The starting design was a 122-residue nanobody set against a DUF5615 family PIN-like protein from Bacteroidota.

Target sequence: MPILFDQNISYRVLNLISTEFPDATHVRLIGLTDFNDYQIFMHARREDFEAIVTLDEDFSLLQLEHKAPPKIIWLRTGNCSTAILAQILLDNADLIRQFLNDETFDCLEIFK

Starting nanobody: QVQLVESGGGVVQAGGSLRLSCAASGSTYRIYDGAWYRQAPGNVRRLVAAIGNDGSNINYEDSVRGRFTISRDNAENTVSLQMNSLKPEDTAIYYCNVLLPEEGSRRAILSWGQGTQVTVSS

A model of the two together, with the target as the first chain:
């Protein structure tokens, strides 16, 4: 199942990471731009998304309350360009894939 | 953040061998999954090898397959990269990248080492 990018990350990231994450999608591309974080979280669970990728803590807090799935990839990078976010994801792609396939962890924090 | 200590870099002649090691220094966090990356001058950092927490899920970049071996030692809390048949194009800064569990939770972090220089002279 794919990973779902939150509104606060540009959907343009998808083309930059497609070599490592070809199935990734974005809330804008699946009609969720008017949804709040709770609605996005529950949609991701219902549609069997592996994880939500986000810049803020809110999804990790929703996961604590409602449990996985979905997993959370929390980019603790601060504000940075789409190109920098893409490189961070590409640099960590193998460990991200291992995290997604593992049953031990539900939330992955990535720092710049 | 956890501090990773990389060792084993240096200067070696082509055809030679080096062994890189990565350990979590000053931390109670155990290394879960690990990887080695390298960055040649003027280039982006790229994967060399990766290994899962149980020693499975091993992956290598095509150019190092058969020459490099990634391994782990859970008792010593290390991830290592044995590099044989070294070539000048292997010259780079090598970085350890690890997944570290947060105690008492189902949360983990990714951490990078400071880098260790490997120079292969022809």
């Amino acid at each position: 199942m794919p990973i779902l990018f939150d509104q606060n990350i540009s959907y343009r990231v998808l083309n930059l990471i497609s070599t490592e994450f070809p199935d990734a999608t974005h809330v804008r591309l699946i009609g969720l731009t008017d949804f709040n974080d709770y609605q996005i979280f529950m949609h991701a669970r219902r549609e069997d998304f592996e994880a939500i990728v986000t810049l803020d803590e809110d999804f990790s807090l929703l996961q604590l309350e409602h449990k996985a799935p979905p997993k959370i990839i929390w980019l603790r990078t601060g504000n940075c360009s789409t190109a920098i976010l893409a490189q961070i994801l590409l640099d960590n792609a193998d460990l991200i894939r291992q995290f997604l396939n593992d049953e031990t962890f539900d939330c992955l924090e990535i720092f710049k | 953040q956890v501090q990773l200590v990389e060792s084993g870099g240096g200067v070696v002649q082509a055809g030679g061998s080096l062994r890189l090691s990565c350990a979590a220094s000053g931390s109670t966090y155990r290394i879960y999954d690990g990887a080695w990356y390298r960055q040649a001058p003027g280039n982006v950092r790229r994967l060399v090898a990766a290994i899962g927490n149980d020693g499975s899920n091993i992956n290598y970049e095509d150019s190092v397959r058969g020459r490099f071996t990634i391994s782990r030692d859970n008792a010593e809390n290390t991830v290592s990269l044995q590099m044989n048949s070294l070539k000048p194009e292997d010259t780079a800064i090598y970085y350890c990248n690890v997944l570290l569990p947060e105690e008492g939770s189902r949360r983990a972090i990714l951490s990078w080492g400071q880098g260790t220089q490997v120079t292969v002279s022809s």

Residues are numbered sequentially along each chain, not by an antibody scheme. All structures and changes in binding here were computed, not measured.

The nanobody's CDR3 ran along a target strand, with R106, A108 and L110 making backbone hydrogen bonds to the stretch from target D106 to E109. The L110 side chain lay among target N92, L95, L108 and I110. From CDR1, Y32 hydrogen-bonded to target D102 and T104 and rested against F105, while framework residues Y37, L47 and W112 met the target helix around D91 and D94. Each trial mutated the parent, meaning the best design so far.

In trial 1, the G52N/R107H/I109M change seemed to help predicted binding. H107 replaced the arginine's salt bridge to target E109 with a hydrogen bond and stayed against C107. M109 kept target F111 but left E109, and N52 in CDR2 just reached target Q98. These modest shifts did not clearly explain the gain. The variant became the parent.

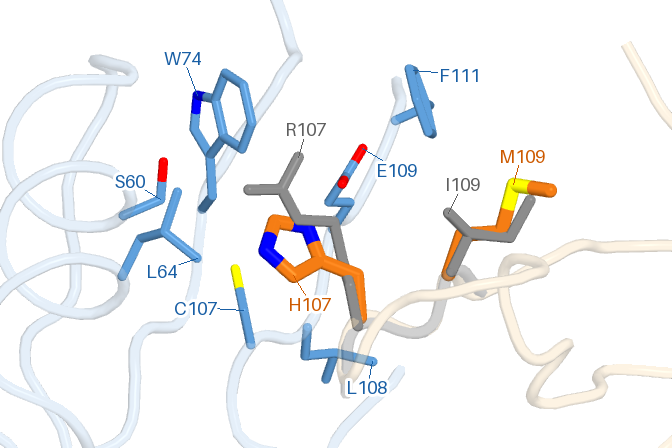
R107H and I109M near target C107, E109 and F111, with old side chains gray, new ones orange and target residues blue. These views use one predicted model apiece and draw its polar contacts as dashes; the description keeps to bonds found in a majority of the models.

Trial 2 made Y32N/A50K/N52D, which greatly weakened predicted binding. The short N32 still met target F105 but lost the tyrosine's hydrogen bonds and packing at D102 and T104, a plausible cause. K50 only grazed target D94 and Q98, and D52 made no lasting contact.

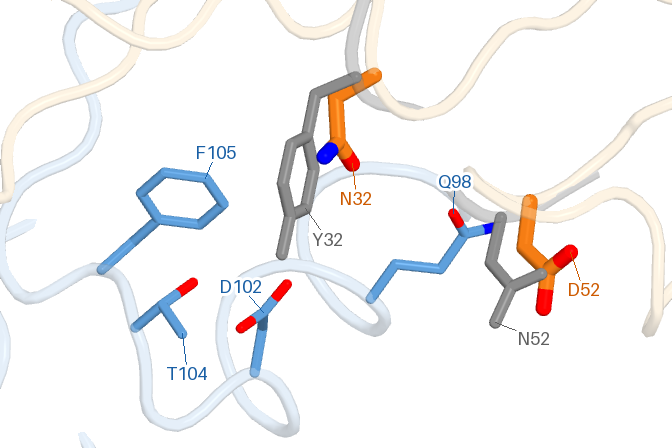
Y32N and N52D with target Q98, D102, T104 and F105.

For the binder carrying D33S/N52K/V98I in trial 3, modelled association was disfavored relative to the parent. Serine, perhaps too short, gave up the packing of D33 on target Q98, and binder Y32 lost its hydrogen bond to target T104. K52 stayed peripheral, and I98 lost the valine's faint touch on target L95.

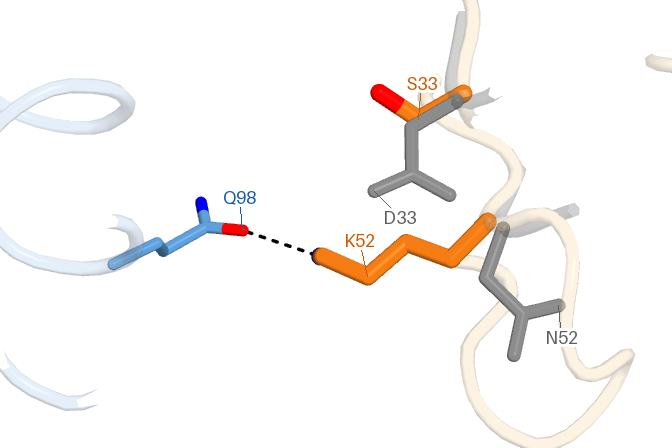
D33S and N52K near target Q98, with the old binder laid onto the new pose.

The Y32L/G34R/A50P change of trial 4 seemed to hurt predicted binding badly. Leucine kept target F105, but its side chain cannot hydrogen-bond, and D102 and T104 were again lost. Neither R34 nor P50 held a contact, and binder L110 and W112 slipped from target L108 and D91, respectively.

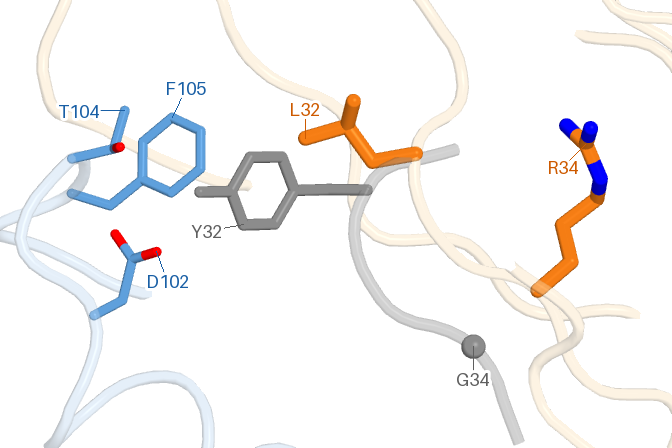
Y32L and G34R with target D102, T104 and F105.

Trial 5 tested P101R/H107P/L110S, which sharply worsened the prediction. No reliable pose emerged, so only the old contacts offered clues. P101 had rested on target F105, proline at 107 could disrupt the strand pairing, and serine would leave the largely hydrophobic site of L110 underfilled.

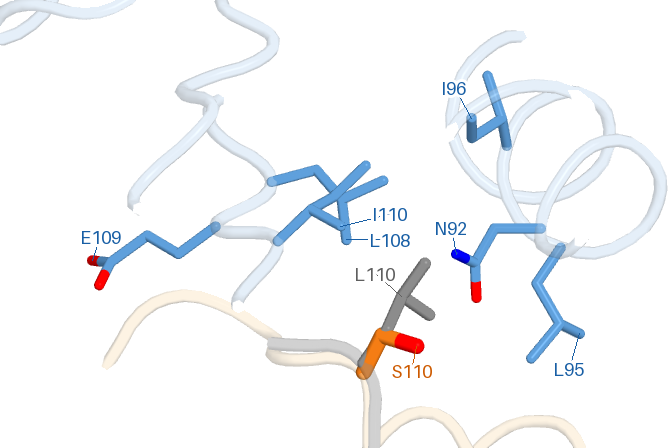
L110S among target N92, L95, L108 and I110, with the variant laid onto the parent's pose.

With D33M/N97D/R106Y in trial 6, computed association was on par with the parent, which was retained. Y106 gave up the arginine's hydrogen bonds and its salt bridge to target D106, and D97 loosened from target L95. However, M33 reached target D102 as well as Q98, and binder A35 and R45 gained contacts with target L95 and D91. Gains may have offset losses.

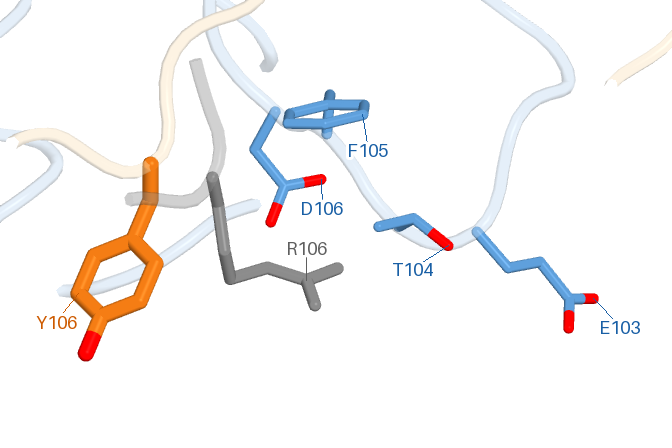
R106Y beside target E103, T104, F105 and D106.

In trial 7, Y32T/D33L/L99I appeared to hurt modelled binding severely. T32 kept only target F105, repeating the loss seen with asparagine and leucine. L33 preserved the contact with target Q98, while I99 exchanged target F105 for L95 and kept L108.

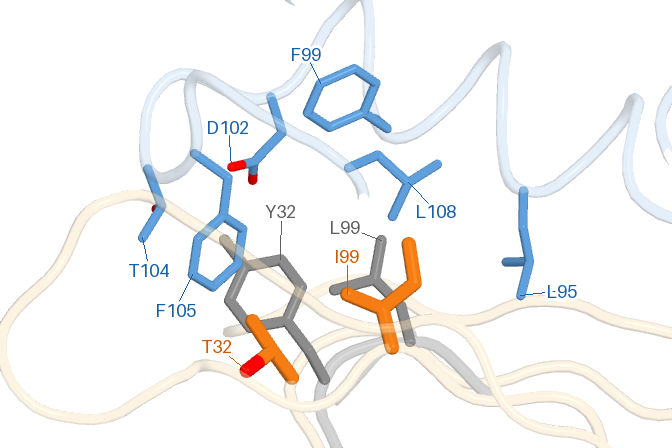
L99I and Y32T with target L95, D102, T104, F105 and L108.

Trial 8 introduced E102D/R106I/L110D, which made predicted binding far worse. No trustworthy pose was found. Aspartate at 110 would press a charge against target L95, L108 and I110, probably at high cost. The variant also removed the salt-bridging R106 and kept an acid at 102, which had sat near target E109.

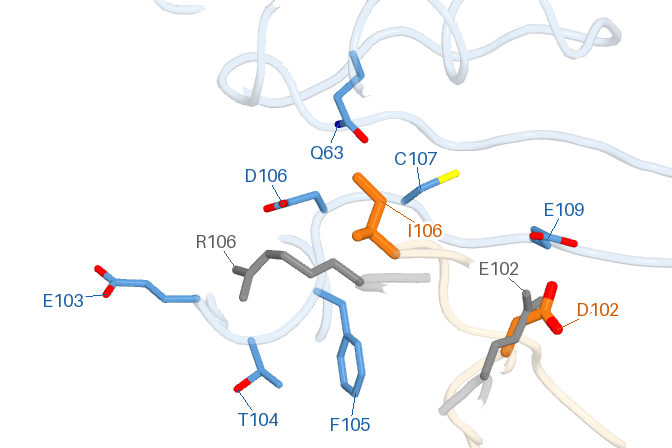
R106I and E102D near target D106 and E109, with the variant laid onto the parent's pose.

For Y32R/R106N/H107M in trial 9, modelled association was strongly disfavored. R32 held target T104 and F105 but, despite its opposite charge, not D102. N106 kept the backbone pairing and bonded to target Q63 but lost the salt bridge. M107 added packing on target W74 while losing the hydrogen bond to E109. New contacts evidently did not make up for the old.

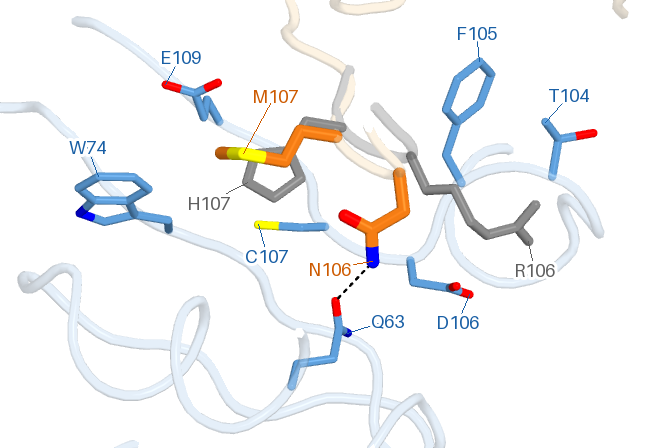
R106N and H107M with target Q63, W74, D106, C107 and E109.

The Y32W/D33V/R106Y change in trial 10 seemed to help computed binding. Tryptophan, another ring able to donate a hydrogen bond, kept the bond to target D102 and lay against T104 and F105. V33 added target L95 to the Q98 contact, a suitable neighbor for a nonpolar side chain. Y106 merely brushed target F105, suggesting that the arginine's network was dispensable. This became the parent.

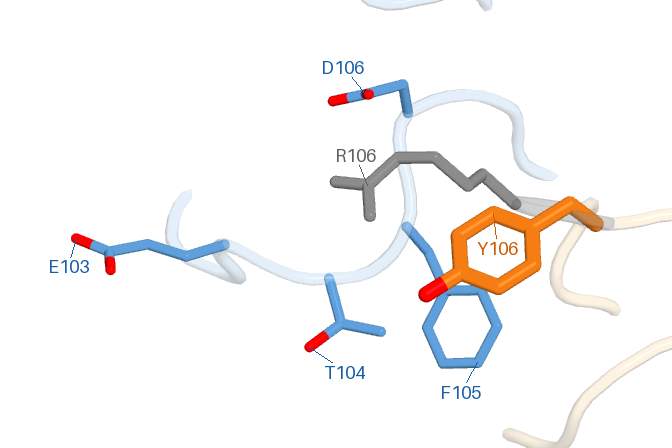
R106Y with target E103, T104, F105 and D106.

Trial 11 made W32H/E102H/E103N, which improved predicted binding. H32 kept the hydrogen bond to target D102 and packed against D102, T104 and F105. Binder E102 had formed a salt bridge with target R76 but sat close to E109, so H102, lying on E109 and F111, may have relieved a repulsion. N103 touched the target only lightly, and Y106 gained backbone bonds to target D106 and C107. This variant was carried forward as the parent.

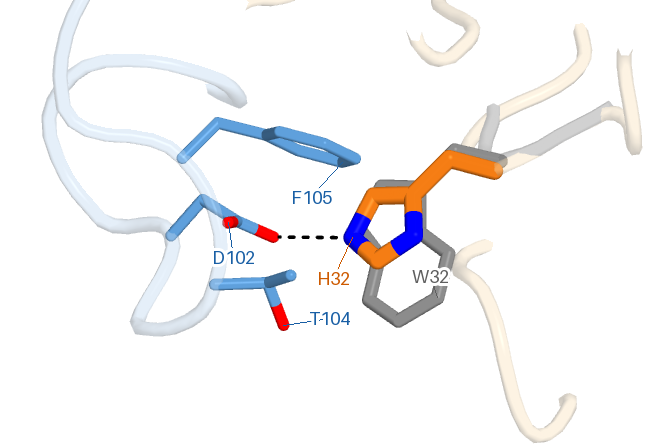
W32H beside target D102, T104 and F105.

For the binder carrying V33F/N97I/L110R in trial 12, predicted association was heavily disfavored. The complex could not be placed with confidence. Arginine would bring bulk and charge to the leucine's site, isoleucine could not keep the hydrogen bond from N97 to target N92, and F33 might crowd target L95 and Q98.

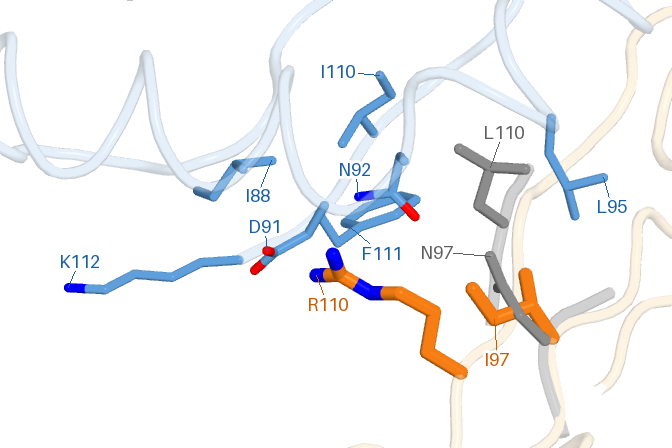
L110R and N97I near target N92, L95 and I110, with the variant laid onto the parent's pose.

In trial 13, L99I/A108G/L110F seemed to hurt predicted binding greatly. G108 kept the backbone bonds but had no side chain to rest on target F105, and I99 traded target F99 for L95. F110 added target I96, yet binder V33 and Y37 lost their contacts with target L95 and D94, respectively. The larger ring may have shifted the fit.

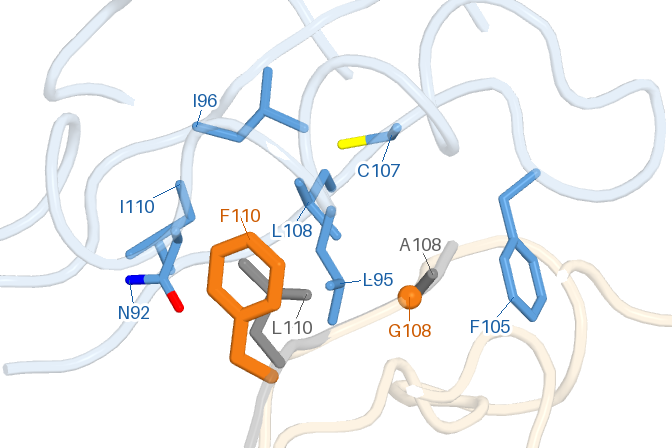
L110F and A108G with target L95, I96, F105, L108 and I110.

Trial 14 tested H32Y/H102E/L110I, which left modelled binding much worse. Y32 hydrogen-bonded to target D102 and T104, and E102 recovered both the salt bridge to target R76 and the unfavorable closeness to E109. I110 met the same neighbors as leucine, so any cost of its branching was not apparent in its contacts.

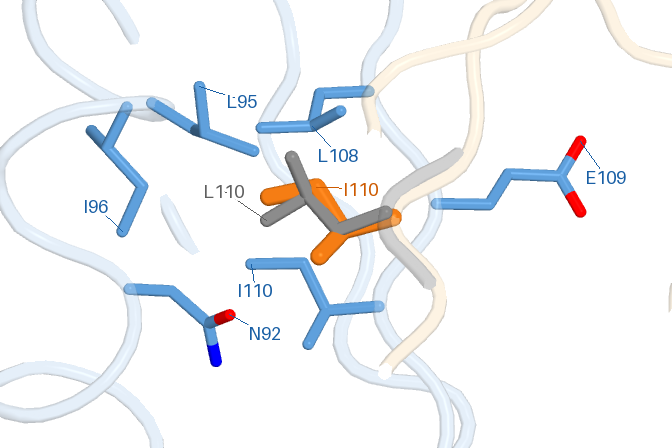
L110I among target N92, L95, L108 and I110.

With N57S/Y106R/H107T in trial 15, predicted association was level with the parent, which stayed. R106 recovered its salt bridge to target D106 and its bonds to the E103 and T104 backbone, without net benefit. T107 packed on target C107 and E109 but lost the histidine's hydrogen bond, while binder H102 gained one to E109. Position 57 remained out of contact.

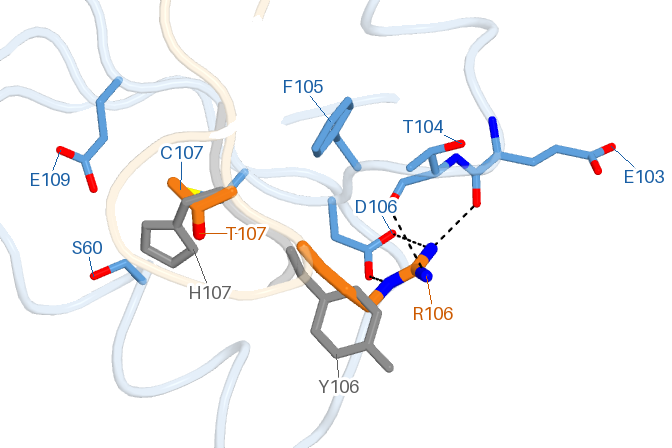
Y106R and H107T with target E103, T104, D106, C107 and E109.

The H32Y/H107T/L110I change in trial 16 appeared to hurt computed binding badly. Y32 and I110 made the same contacts as in trial 14, and T107 again lost the hydrogen bond to target E109. Since H107T had been tolerated in trial 15, suspicion fell on H32Y or L110I, though the contacts did not distinguish them.

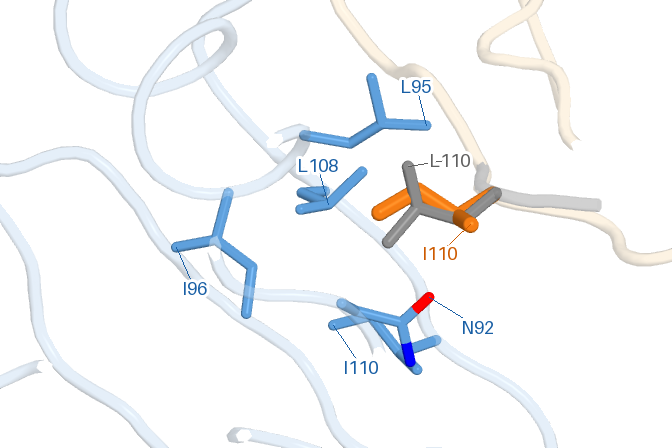
L110I with target L95, I96, L108 and I110.

Trial 17 combined H32Y/Y106R/L110A, which greatly reduced predicted binding. Y32 and R106 made their familiar hydrogen bonds, but A110 offered only a backbone bond to target E109, abandoning all the leucine's packing. The emptied site was a likely cause, although H32Y could have contributed.

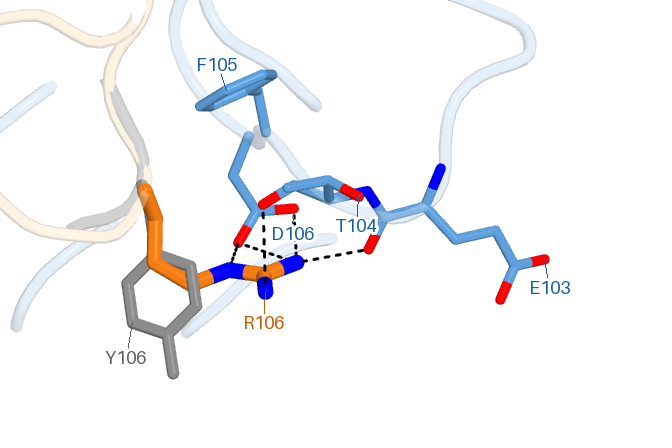
Y106R near target E103, T104, F105 and D106.

For N97I/V98Y/S105N in trial 18, modelled association was strongly disfavored. I97 stayed on target L95 but lost the hydrogen bond to N92. Y98 found no stable partner, and N105 remained marginal. Binder Y37 also switched its hydrogen bond from target D94 to the D91 backbone, and L99 left target F105, suggesting a wider disturbance.

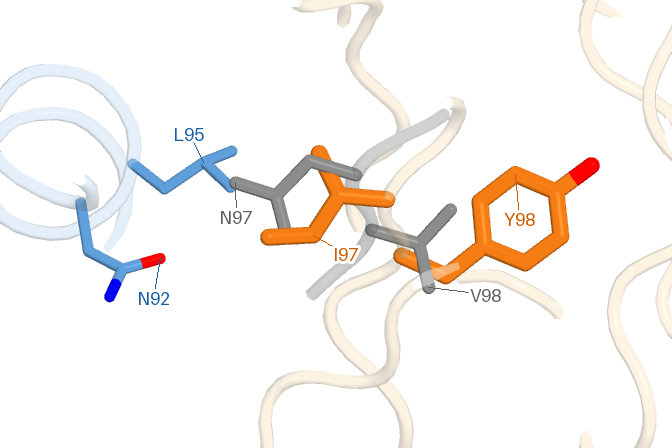
N97I and V98Y near target N92 and L95.

In trial 19, N59S/P101I/A108Y seemed to hurt predicted binding severely. I101 kept target F105, and S59 lost a faint contact with target Q98. Y108 reached target F99 and hydrogen-bonded to D102, but binder H32 lost its packing on D102, T104 and F105. The tyrosine may have competed for the same patch.

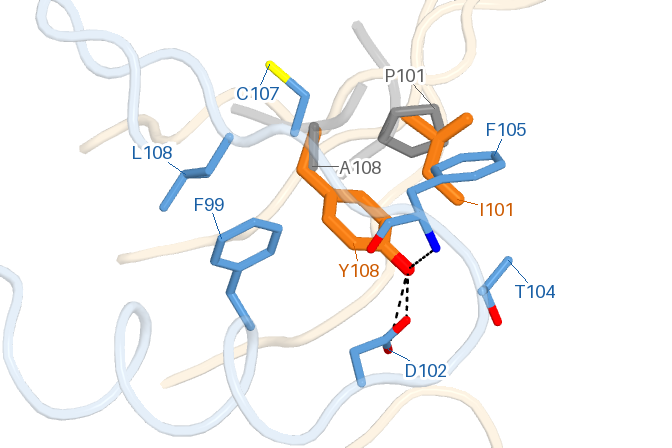
A108Y and P101I with target F99, D102, T104 and F105.

The best design was therefore that of trial 11, carrying Y32H/D33V/G52N/E102H/E103N/R106Y/R107H/I109M. It had a confidently modelled interface and was predicted to bind far better than the starting design.

Final nanobody: QVQLVESGGGVVQAGGSLRLSCAASGSTYRIHVGAWYRQAPGNVRRLVAAINNDGSNINYEDSVRGRFTISRDNAENTVSLQMNSLKPEDTAIYYCNVLLPHNGSYHAMLSWGQGTQVTVSS

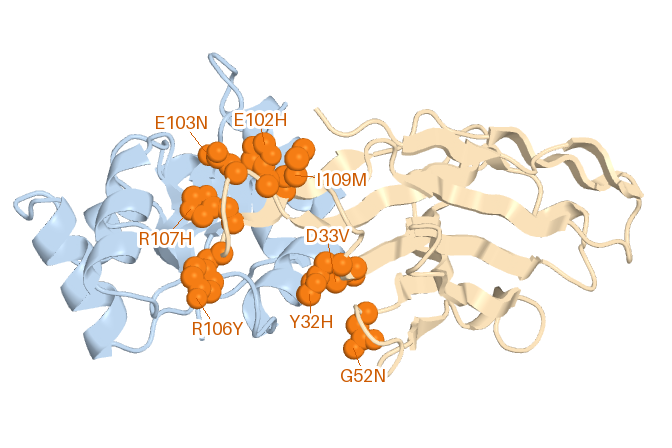
The whole final complex, with the target pale blue, the binder pale orange and side chains that differ from the start as orange spheres.

Because mutations came in groups, individual preferences remain inferences. The predictions favor a CDR3 that pairs with the backbone of target D106 to E109 and places leucine at 110 against target L95, L108 and I110. Every variant replacing that leucine fared far worse. At binder position 32, they favor an aromatic ring that hydrogen-bonds to target D102 and covers F105, with histidine in the best design.

Around these anchors, the predictions favor retaining the binder's L99, P101 and small A108 against target F105, and its polar N97 beside target N92. Valine at 33 suited target L95 and Q98, and histidine at 102 and methionine at 109 lay against target F111. Side chains at 106 and 107 were more interchangeable. The predictions argue against nonaromatic residues at 32, charge or altered size at 110, bulk at 108, and probably an acid at 102 facing target E109.